# Fitting a nanobody to a bacterial hemoglobin-like protein

The surface covered by this nanobody lay mostly on the helices of a hemoglobin-like protein from Pseudomonadota, with loops at its edges. It offered a nonpolar patch around one tryptophan and a more polar, charged stretch around another. All structures and effects on binding described here were computed, and none has been tested experimentally.

Target sequence: MTDADTETPNPERTPYAIVGGEAVVRKLVDTFYDQMDEDPDFFGIRKLHPPSLATSREKLYMFLTGWLGGPPLYTAEFGHPRLRARHLPFAIGEAERDQWMTCMTQAMEVVGIPPEMRTQLEASFANTADWMRNKDG

Starting nanobody: EVQLVESGGGLVQAGESLRLSCAASGSSLSFNFMGWYRQPPGKQREGVAAILWFGPEDYAESVKGRFAISKANAKNTVYLQMNSLRPEDTAVYYCKVGPGYTSYWGQGTQVTVSS

Predicted structure:
Amino acid sequence: MTDADTETPNPERTPYAIVGGEAVVRKLVDTFYDQMDEDPDFFGIRKLHPPSLATSREKLYMFLTGWLGGPPLYTAEFGHPRLRARHLPFAIGEAERDQWMTCMTQAMEVVGIPPEMRTQLEASFANTADWMRNKDG
Amino acid sequence: EVQLVESGGGLVQAGESLRLSCAASGSSLSFNFMGWYRQPPGKQREGVAAILWFGPEDYAESVKGRFAISKANAKNTVYLQMNSLRPEDTAVYYCKVGPGYTSYWGQGTQVTVSS
Repeated sequence: MTDADTETPNPERTPYAIVGGEAVVRKLVDTFYDQMDEDPDFFGIRKLHPPSLATSREKLYMFLTGWLGGPPLYTAEFGHPRLRARHLPFAIGEAERDQWMTCMTQAMEVVGIPPEMRTQLEASFANTADWMRNKDG
Repeated sequence: EVQLVESGGGLVQAGESLRLSCAASGSSLSFNFMGWYRQPPGKQREGVAAILWFGPEDYAESVKGRFAISKANAKNTVYLQMNSLRPEDTAVYYCKVGPGYTSYWGQGTQVTVSS
């Protein structure tokens, strides 16, 4: 079946546009990883990353941009993402997932993402993590 | 409150196709997750296909290339196109939609694939 009722998302109505586009998504990713690098509360997820976070920052920025309804940077560069990457909440243990979610929630607050949008983003991250735990048994 | 009604299940022979529908009513159209799960006889419920907000569609390995998830926002409906069905696809299929941790599940629709 072709996508007979698929509408192209209105760029102005996407979460990407609402939060402030490229600049805000970049700041979010950088804040997230700065917190992970600096705060010992996030050591559980920091230790899963190489000494330099440069590649992780770029990959997460590209993934989140598309995931929020912006340009599909990750899929254009790398194809379909493997949602089991260690730096995403989907493929790590419960303790590390909780640290990831806390780290991301704090970063969203620091960059000033509006509370209603933060709630939606948190729910989306949580639903995606639940999906990844259950899709293959 | 959101109510979800699955339809389109039934009995088919291996190799045939079915299209499942999940119509949502009573709530806003903006869901950040739409997915299909299934529970095979005597087994735990497992994820089948999902639309991860604006991210790419994702599938369980066992159905990749055979199943396709889609949505029709104007009809507030999510679909699962199931092609090349196999007996191991026999299960009760459930849709799930979220805005959040309070996810909504349908009542399930039976799909039975005979050899």

Numbering runs sequentially along each chain and follows no antibody scheme. In the starting model, the binder's CDR1 and CDR2 loops reached the target's P15, W67 and W131, while binder D58 and K96 formed salt bridges with target K135 and D130, respectively. Each variant was compared with the parent sequence, the best design up to that point. Mutations always refer to the binder.

## 1. F31L, F33I and W53P

With F31L and F33I in CDR1 and W53P in CDR2, the variant outperformed the start in silico. Binder F31 had made no lasting contact, but L31 settled against target P15, W67, L68, Q120 and L121, and its backbone hydrogen-bonded to S124. Much of that patch had belonged to binder W53, whose proline replacement rested on target W67. I33 kept target N127 and traded W131 for T128. Removing the tryptophan may have made room for the leucine, though no mutation was tested alone. All three entered the parent sequence.

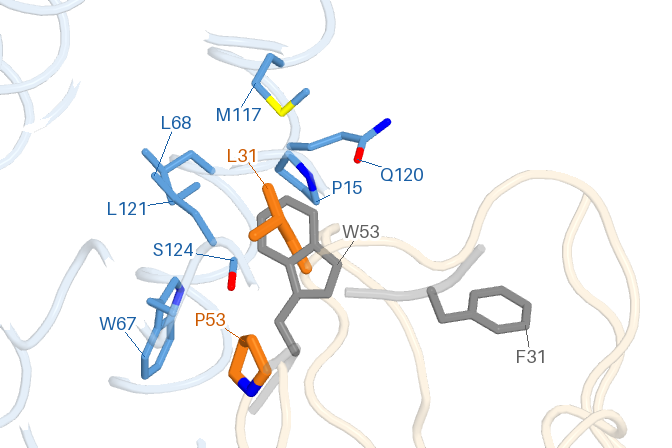
W53P and F31L are shown with old side chains in gray, new ones in orange, and target residues including P15, W67 and L121 in blue. Here and below, any dashes link polar atoms that lie close in one sampled model; the discussion ignores those that don't recur across predictions.

## 2. S30T and G98R

The modelled interaction got weaker with S30T in CDR1 and G98R in CDR3. Position 30 remained marginal, only grazing target P15. Arginine replaced the glycine's backbone hydrogen bond to target N127 with a salt bridge to D130, but also brought positive charge near target K135. The binder shifted, and its Y37 left target W131 and N134. Repulsion and displacement may have outweighed the new ion pair.

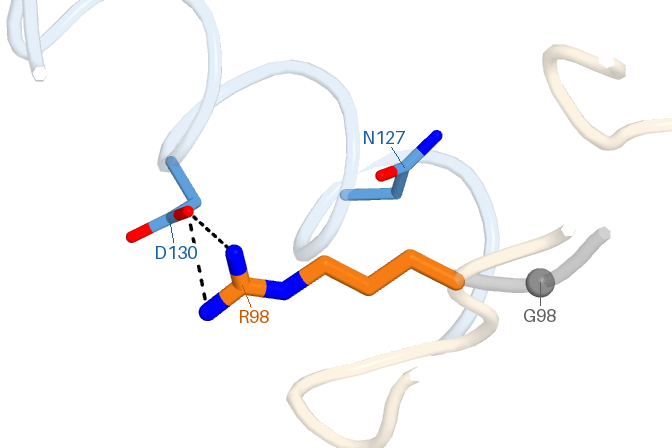
G98R is shown near target N127 and D130, with the old binder laid onto the new pose.

## 3. I33T, F54Y and G98V

Combining I33T, F54Y and G98V, one in each CDR, made the modelled interaction much weaker. T33 added a hydrogen bond to target T128, and V98 added side-chain contact with N127. Y54 retained most of the phenylalanine's neighbors but lost target P9. Elsewhere, binder Y37 and G47 let go of target N134. Extra polarity in a snug interface may have been costly, but these contacts did not single out a cause.

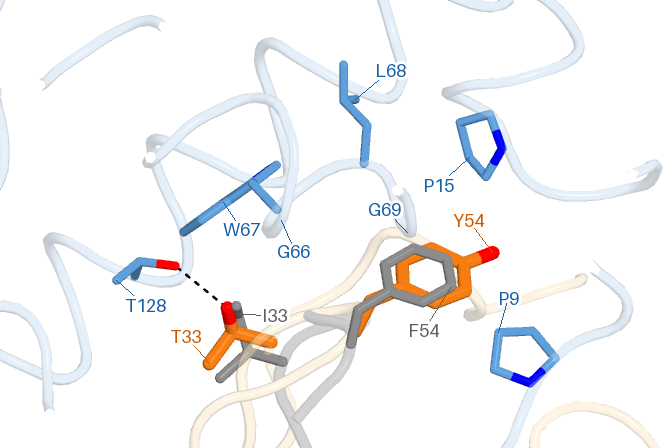
F54Y and I33T are shown with target residues including P9, W67 and T128.

## 4. L31F and I33F

Restoring both CDR1 phenylalanines through L31F and I33F produced a variant that badly underperformed in silico. It could not be placed reliably on the target, so its contacts were unknown. Since this sequence was the start with only W53P added, the proline alone could not account for the earlier gain. At least one of the smaller aliphatic side chains appeared necessary.

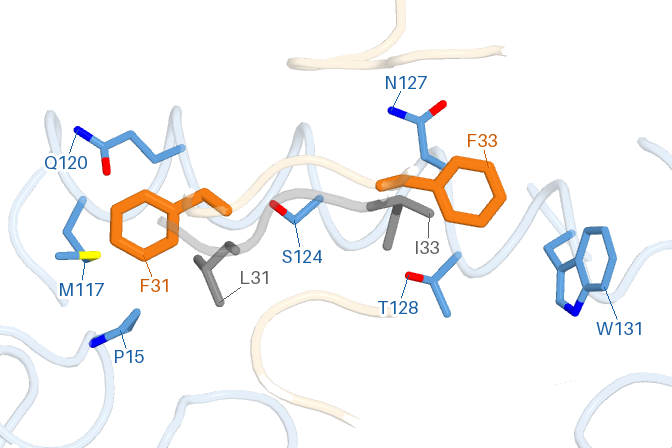
L31F and I33F are shown with target residues including P15, Q120, N127 and W131.

## 5. A50G and L52A

Two CDR2 side chains were trimmed by A50G and L52A, and the modelled interaction got far weaker. No trustworthy binding arrangement emerged. In the parent sequence, A50 had touched target W131, while L52 had lain among target W67, P81 and L83. The trimming probably removed useful nonpolar cover from both tryptophans, and glycine may also have loosened the strand.

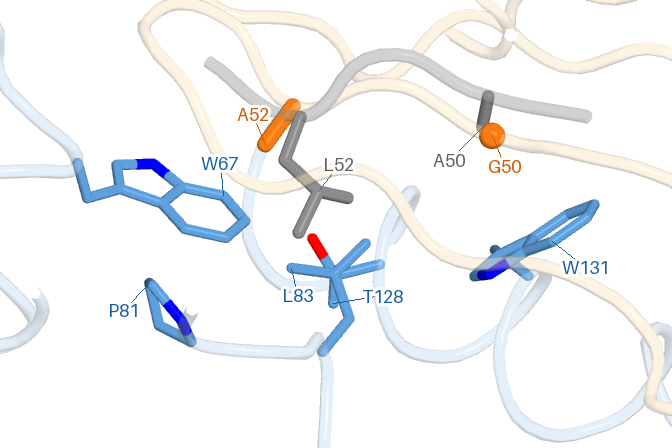
L52A and A50G are shown near target W67, P81, L83 and W131.

## 6. L31I, F54N and P56L

The variant carrying L31I in CDR1 with F54N and P56L in CDR2 underperformed by a wide margin in silico. I31 held target P15 and L121 but lost W67, L68 and Q120. N54 gave up target P9, P15, L68 and G69, lying instead by F63, G66 and W67. L56 added target F63 and T75 to the proline's contact with P81. Thinner coverage around target P15 and L68 was a plausible cause.

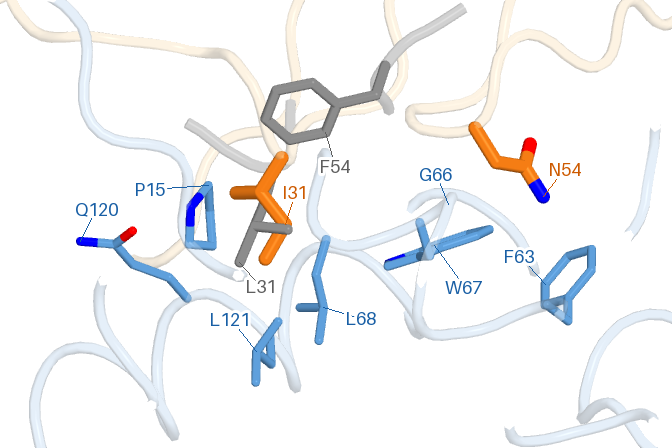
L31I and F54N are shown with target residues including P15, F63, W67 and L68.

## 7. F54H, D58Q and P99W

A much weaker modelled interaction followed F54H and D58Q in CDR2 together with P99W in CDR3. The binder's placement became uncertain. Histidine put a smaller, more polar ring where F54 had covered the patch around target P15 and W67. Glutamine removed the charge with which D58 had paired with target K135. Tryptophan added bulk at a position without stable contacts. Any of these could have contributed.

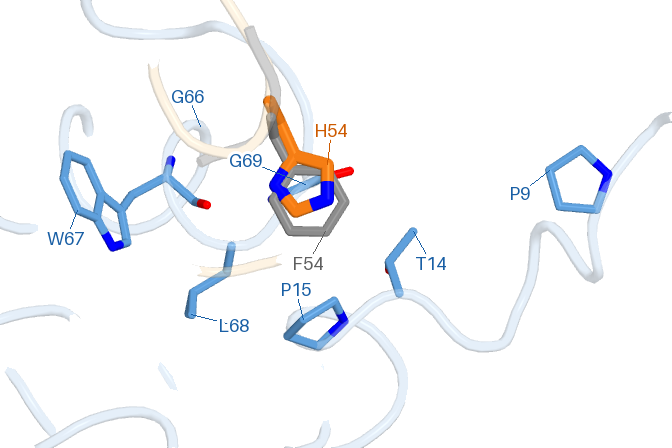
F54H is shown with target residues including P15, W67, L68 and G69.

## 8. L31F, K96L and G100D

Here L31F in CDR1 joined K96L and G100D in CDR3, and the variant underperformed severely in silico. The model offered no dependable complex. Besides replacing the well-seated L31, the mutations removed the lysine that had paired with target D130. They also put an acid at position 100, whose backbone had hydrogen-bonded to target N127. Both shape and charge may have suffered.

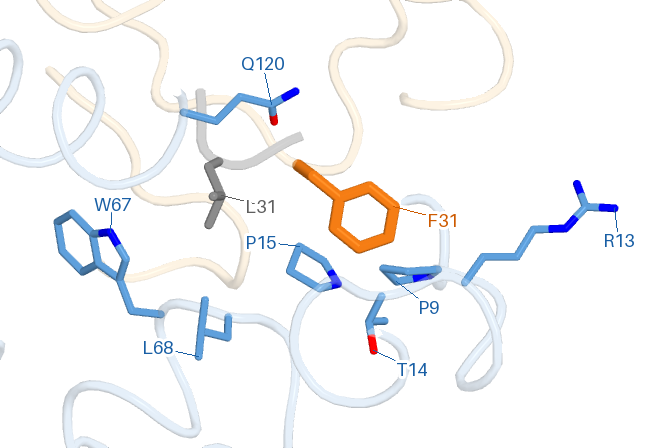
L31F is shown near target P15, W67 and Q120, with the variant laid onto the earlier design's pose.

## 9. S30Q, E57F and Y101L

S30Q, E57F and Y101L, spread over the three CDRs, left the modelled interaction far weaker. No convincing docked arrangement remained. The original residues had only brushed the target: S30 at P15 and Q120, E57 at P81, and Y101 at A126. Such light contacts did not explain so large a loss.

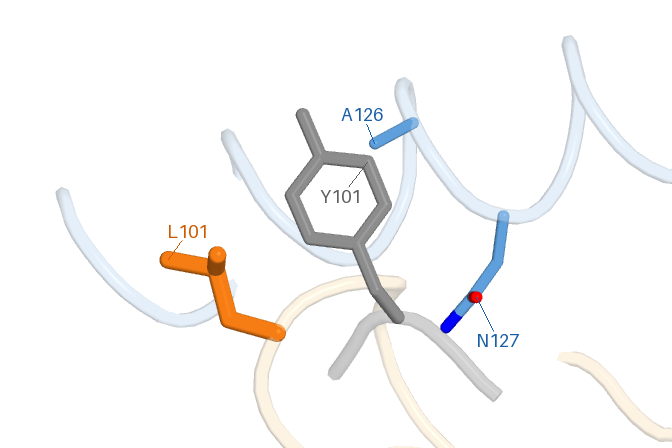
Y101L is shown near target A126 and N127, with the variant laid onto the earlier design's pose.

## 10. L31A and P56A

With alanines introduced by L31A in CDR1 and P56A in CDR2, the variant greatly underperformed in silico. Its position on the target was unresolved. A methyl group could hardly fill the space L31 had occupied between target P15, W67 and L121. That seemed the likelier problem, although P56A also removed a rigid ring that had leaned on target P81.

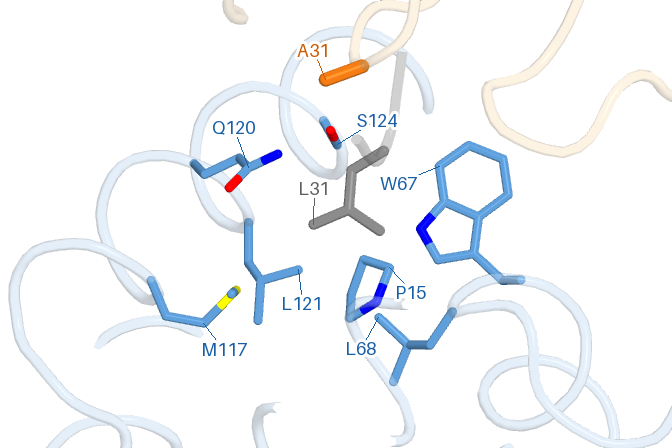
L31A is shown with target residues including P15, W67, L68 and L121.

## 11. S30R and L31Y

The modelled interaction weakened sharply when S30R and L31Y enlarged neighboring CDR1 residues. The prediction settled on no reliable orientation. Arginine put a long, charged chain where serine had skimmed target P15 and Q120, and tyrosine placed a broad ring in the leucine's niche. Crowding was possible, but the two effects could not be separated.

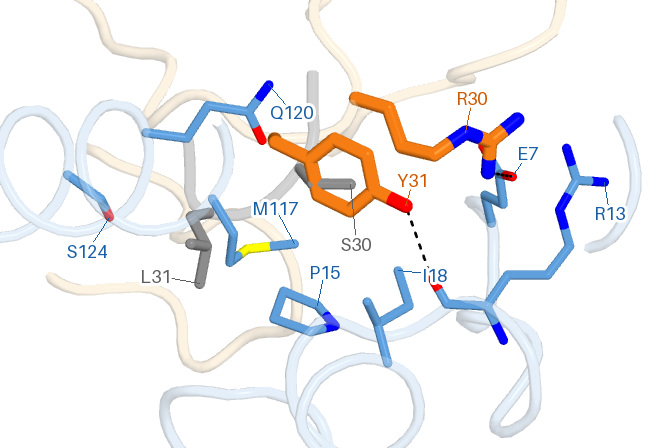
L31Y and S30R are shown with target residues including R13, P15 and Q120.

## 12. S30H and P99L

Pairing S30H in CDR1 with P99L in CDR3 gave a variant that underperformed in silico. H30 was as peripheral as the serine, and L99 made only glancing contact with target A123 and N127, where proline had made nothing lasting. The binder moved, gaining backbone hydrogen bonds through G100, while L31 lost target L68 and I33 lost target N127. The proline may have helped by shaping its loop.

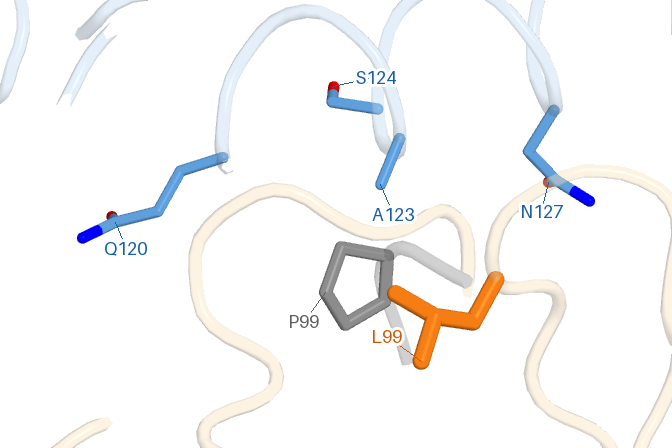
P99L is shown near target Q120, A123, S124 and N127.

## 13. L31Y and P99V

L31Y in CDR1 and P99V in CDR3 together made the modelled interaction weaker. Y31 kept target P15, Q120 and L121 and the backbone bond to S124, but missed W67 and L68. V99 just reached target A123 and N127. As the binder shifted, its I33 lost target N127 and T128. Tyrosine could thus be accommodated here, though apparently with a less complete fit than leucine.

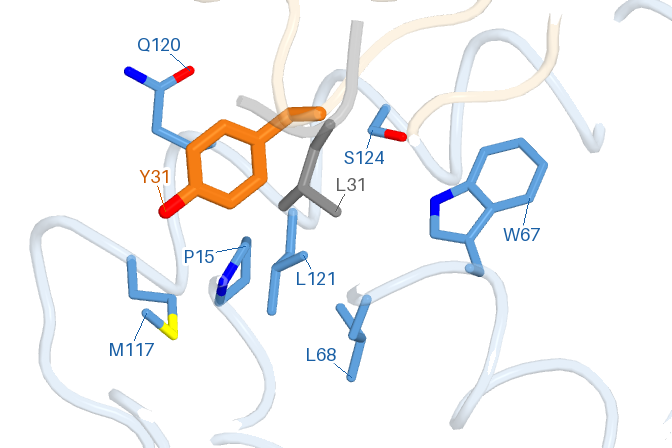
L31Y is shown with target residues including P15, W67, L68 and L121.

## 14. S30P and G98A

The modelled interaction got stronger with S30P in CDR1 and G98A in CDR3. P30 turned the serine's faint contact with target P15 into close packing. A98 preserved the backbone hydrogen bond to target N127 and added side-chain contact. Binder D58 gained a hydrogen bond to target H80 and binder Y101 reached T119, although L31 lost its bond to S124. Both mutations restrict backbone motion and may have steadied their loops. The pair joined the parent sequence.

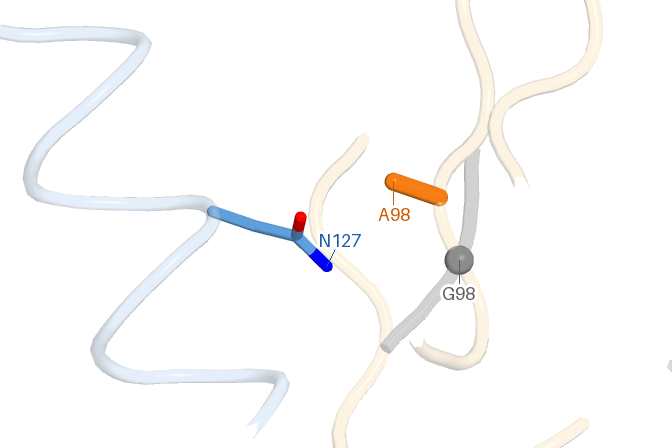
G98A is shown beside target N127.

## 15. A50S and Y101K

A variant with A50S in CDR2 and Y101K in CDR3 underperformed heavily in silico. S50 still touched target W131. Y101 had by then been lying along target T119, E122 and A123, whereas lysine left that surface and scarcely reached D130. The binder shifted, separating its P30 from target P15 and its L31 from target W67. Losing the ring's broad contact was a plausible cause, though the serine's added polarity could also have mattered.

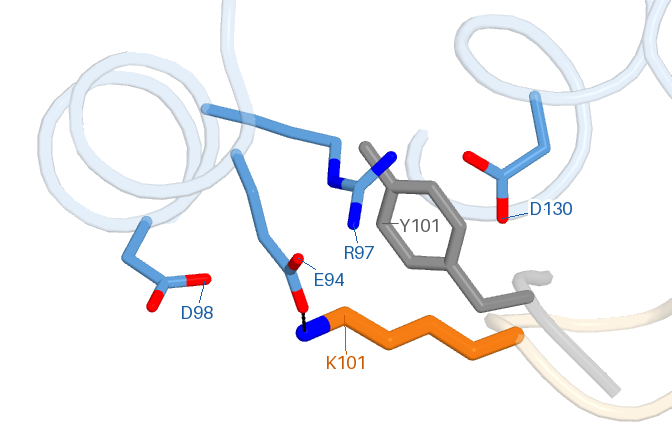
Y101K is shown with target E94, R97, D98 and D130, with the old binder laid onto the new pose.

## 16. I33S and D58S

Serines at I33S in CDR1 and D58S in CDR2 made the modelled interaction much weaker. No credible complex was obtained. I33 had rested against target N127. D58 had hydrogen-bonded to target H80 and W131, touched L83 and formed the salt bridge with K135. A short, neutral serine probably could not sustain that network, although the isoleucine was lost at the same time.

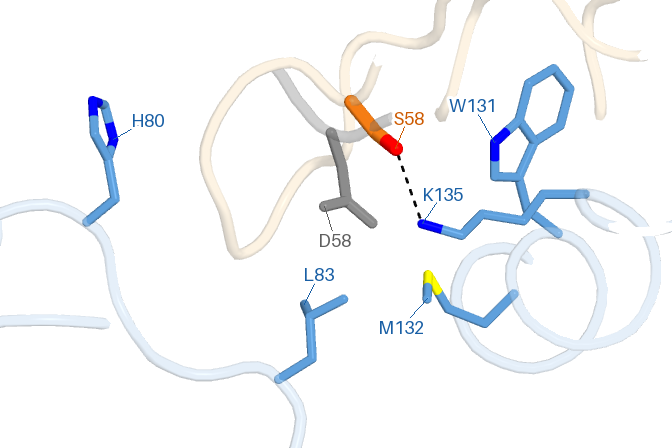
D58S is shown with target residues including H80, L83, W131 and K135.

## 17. F54R, P56L and Y101F

F54R and P56L in CDR2, combined with Y101F in CDR3, yielded a variant that underperformed drastically in silico. L56 and F101 kept their predecessors' contacts. R54 stayed by target W67, reached G66 and P72, and hydrogen-bonded to the backbone of G70, but abandoned T14, P15, L68 and G69. Binder L31 also lost target W67. The new hydrogen bond seemed a poor exchange for aromatic cover.

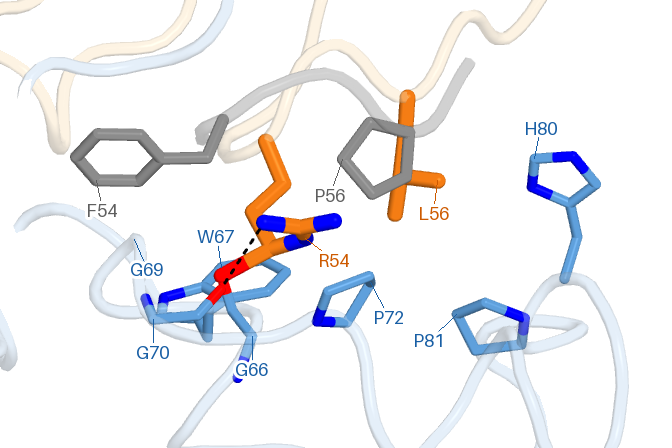
F54R and P56L are shown with target residues including W67, G70, P72 and P81.

## 18. S28T and P56L

With S28T in CDR1 and P56L in CDR2, the variant outperformed the parent sequence in silico. Neither serine nor threonine at position 28 made lasting contact. L56 kept target P81 and extended to H80, while binder L52 traded target L83 for T128 and binder D58 lost its bond to H80. The leucine's reach may have helped, though an indirect effect of T28 was not excluded. Both mutations were kept, suggesting that the earlier variants containing P56L had suffered from their other changes.

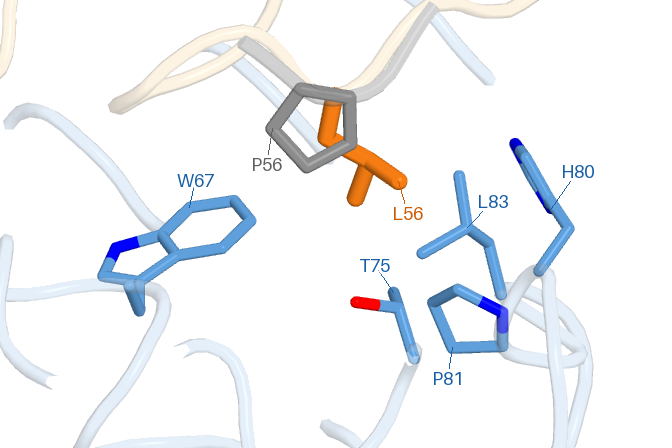
P56L is shown with target residues including H80, P81 and L83.

## What the predictions favor on this target

Variant 18 was the best design overall. It carried S28T, S30P, F31L, F33I, W53P, P56L and G98A, far outperformed the start in silico, and had a confidently predicted interface.

Final nanobody: EVQLVESGGGLVQAGESLRLSCAASGSTLPLNIMGWYRQPPGKQREGVAAILPFGLEDYAESVKGRFAISKANAKNTVYLQMNSLRPEDTAVYYCKVAPGYTSYWGQGTQVTVSS

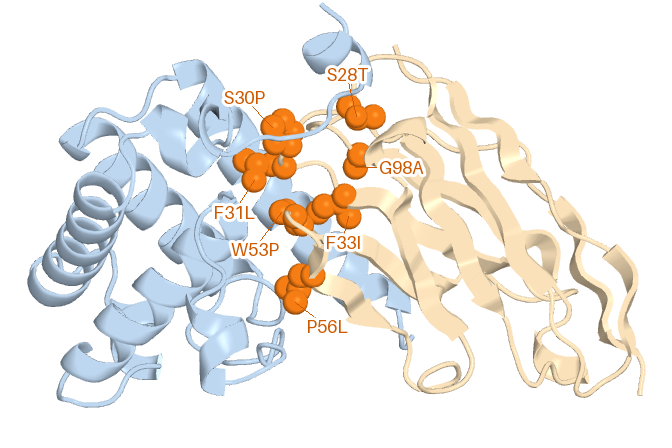
The whole final complex is shown with the target in pale blue, the binder in pale orange, and side chains that differ from the start as orange spheres.

Because mutations came in groups, individual preferences remain inferences. Around target P15 and W67, the predictions favored closely fitted nonpolar side chains: leucine at binder position 31 and phenylalanine at 54, supported by prolines at 30 and 53 and leucine at 52. Leucine at 56 suited target H80 and P81.

Along the neighboring helical surface, they favored isoleucine at 33 and alanine at 98 against target N127, alanine at 50 against W131, and a ring at 101 over T119, E122 and A123. Binder D58 and K96 supplied charges complementary to target K135 and D130, while the backbones of binder G47 and G100 hydrogen-bonded to target N134 and N127.

The predictions argued against aromatic, smaller or beta-branched replacements for binder L31, polar replacements for F54, trimming A50 and L52 together, large side chains at 98, replacing P99, and removing either salt bridge. Above all, they favored keeping the nonpolar patch covered, even when a mutation offered a new polar bond.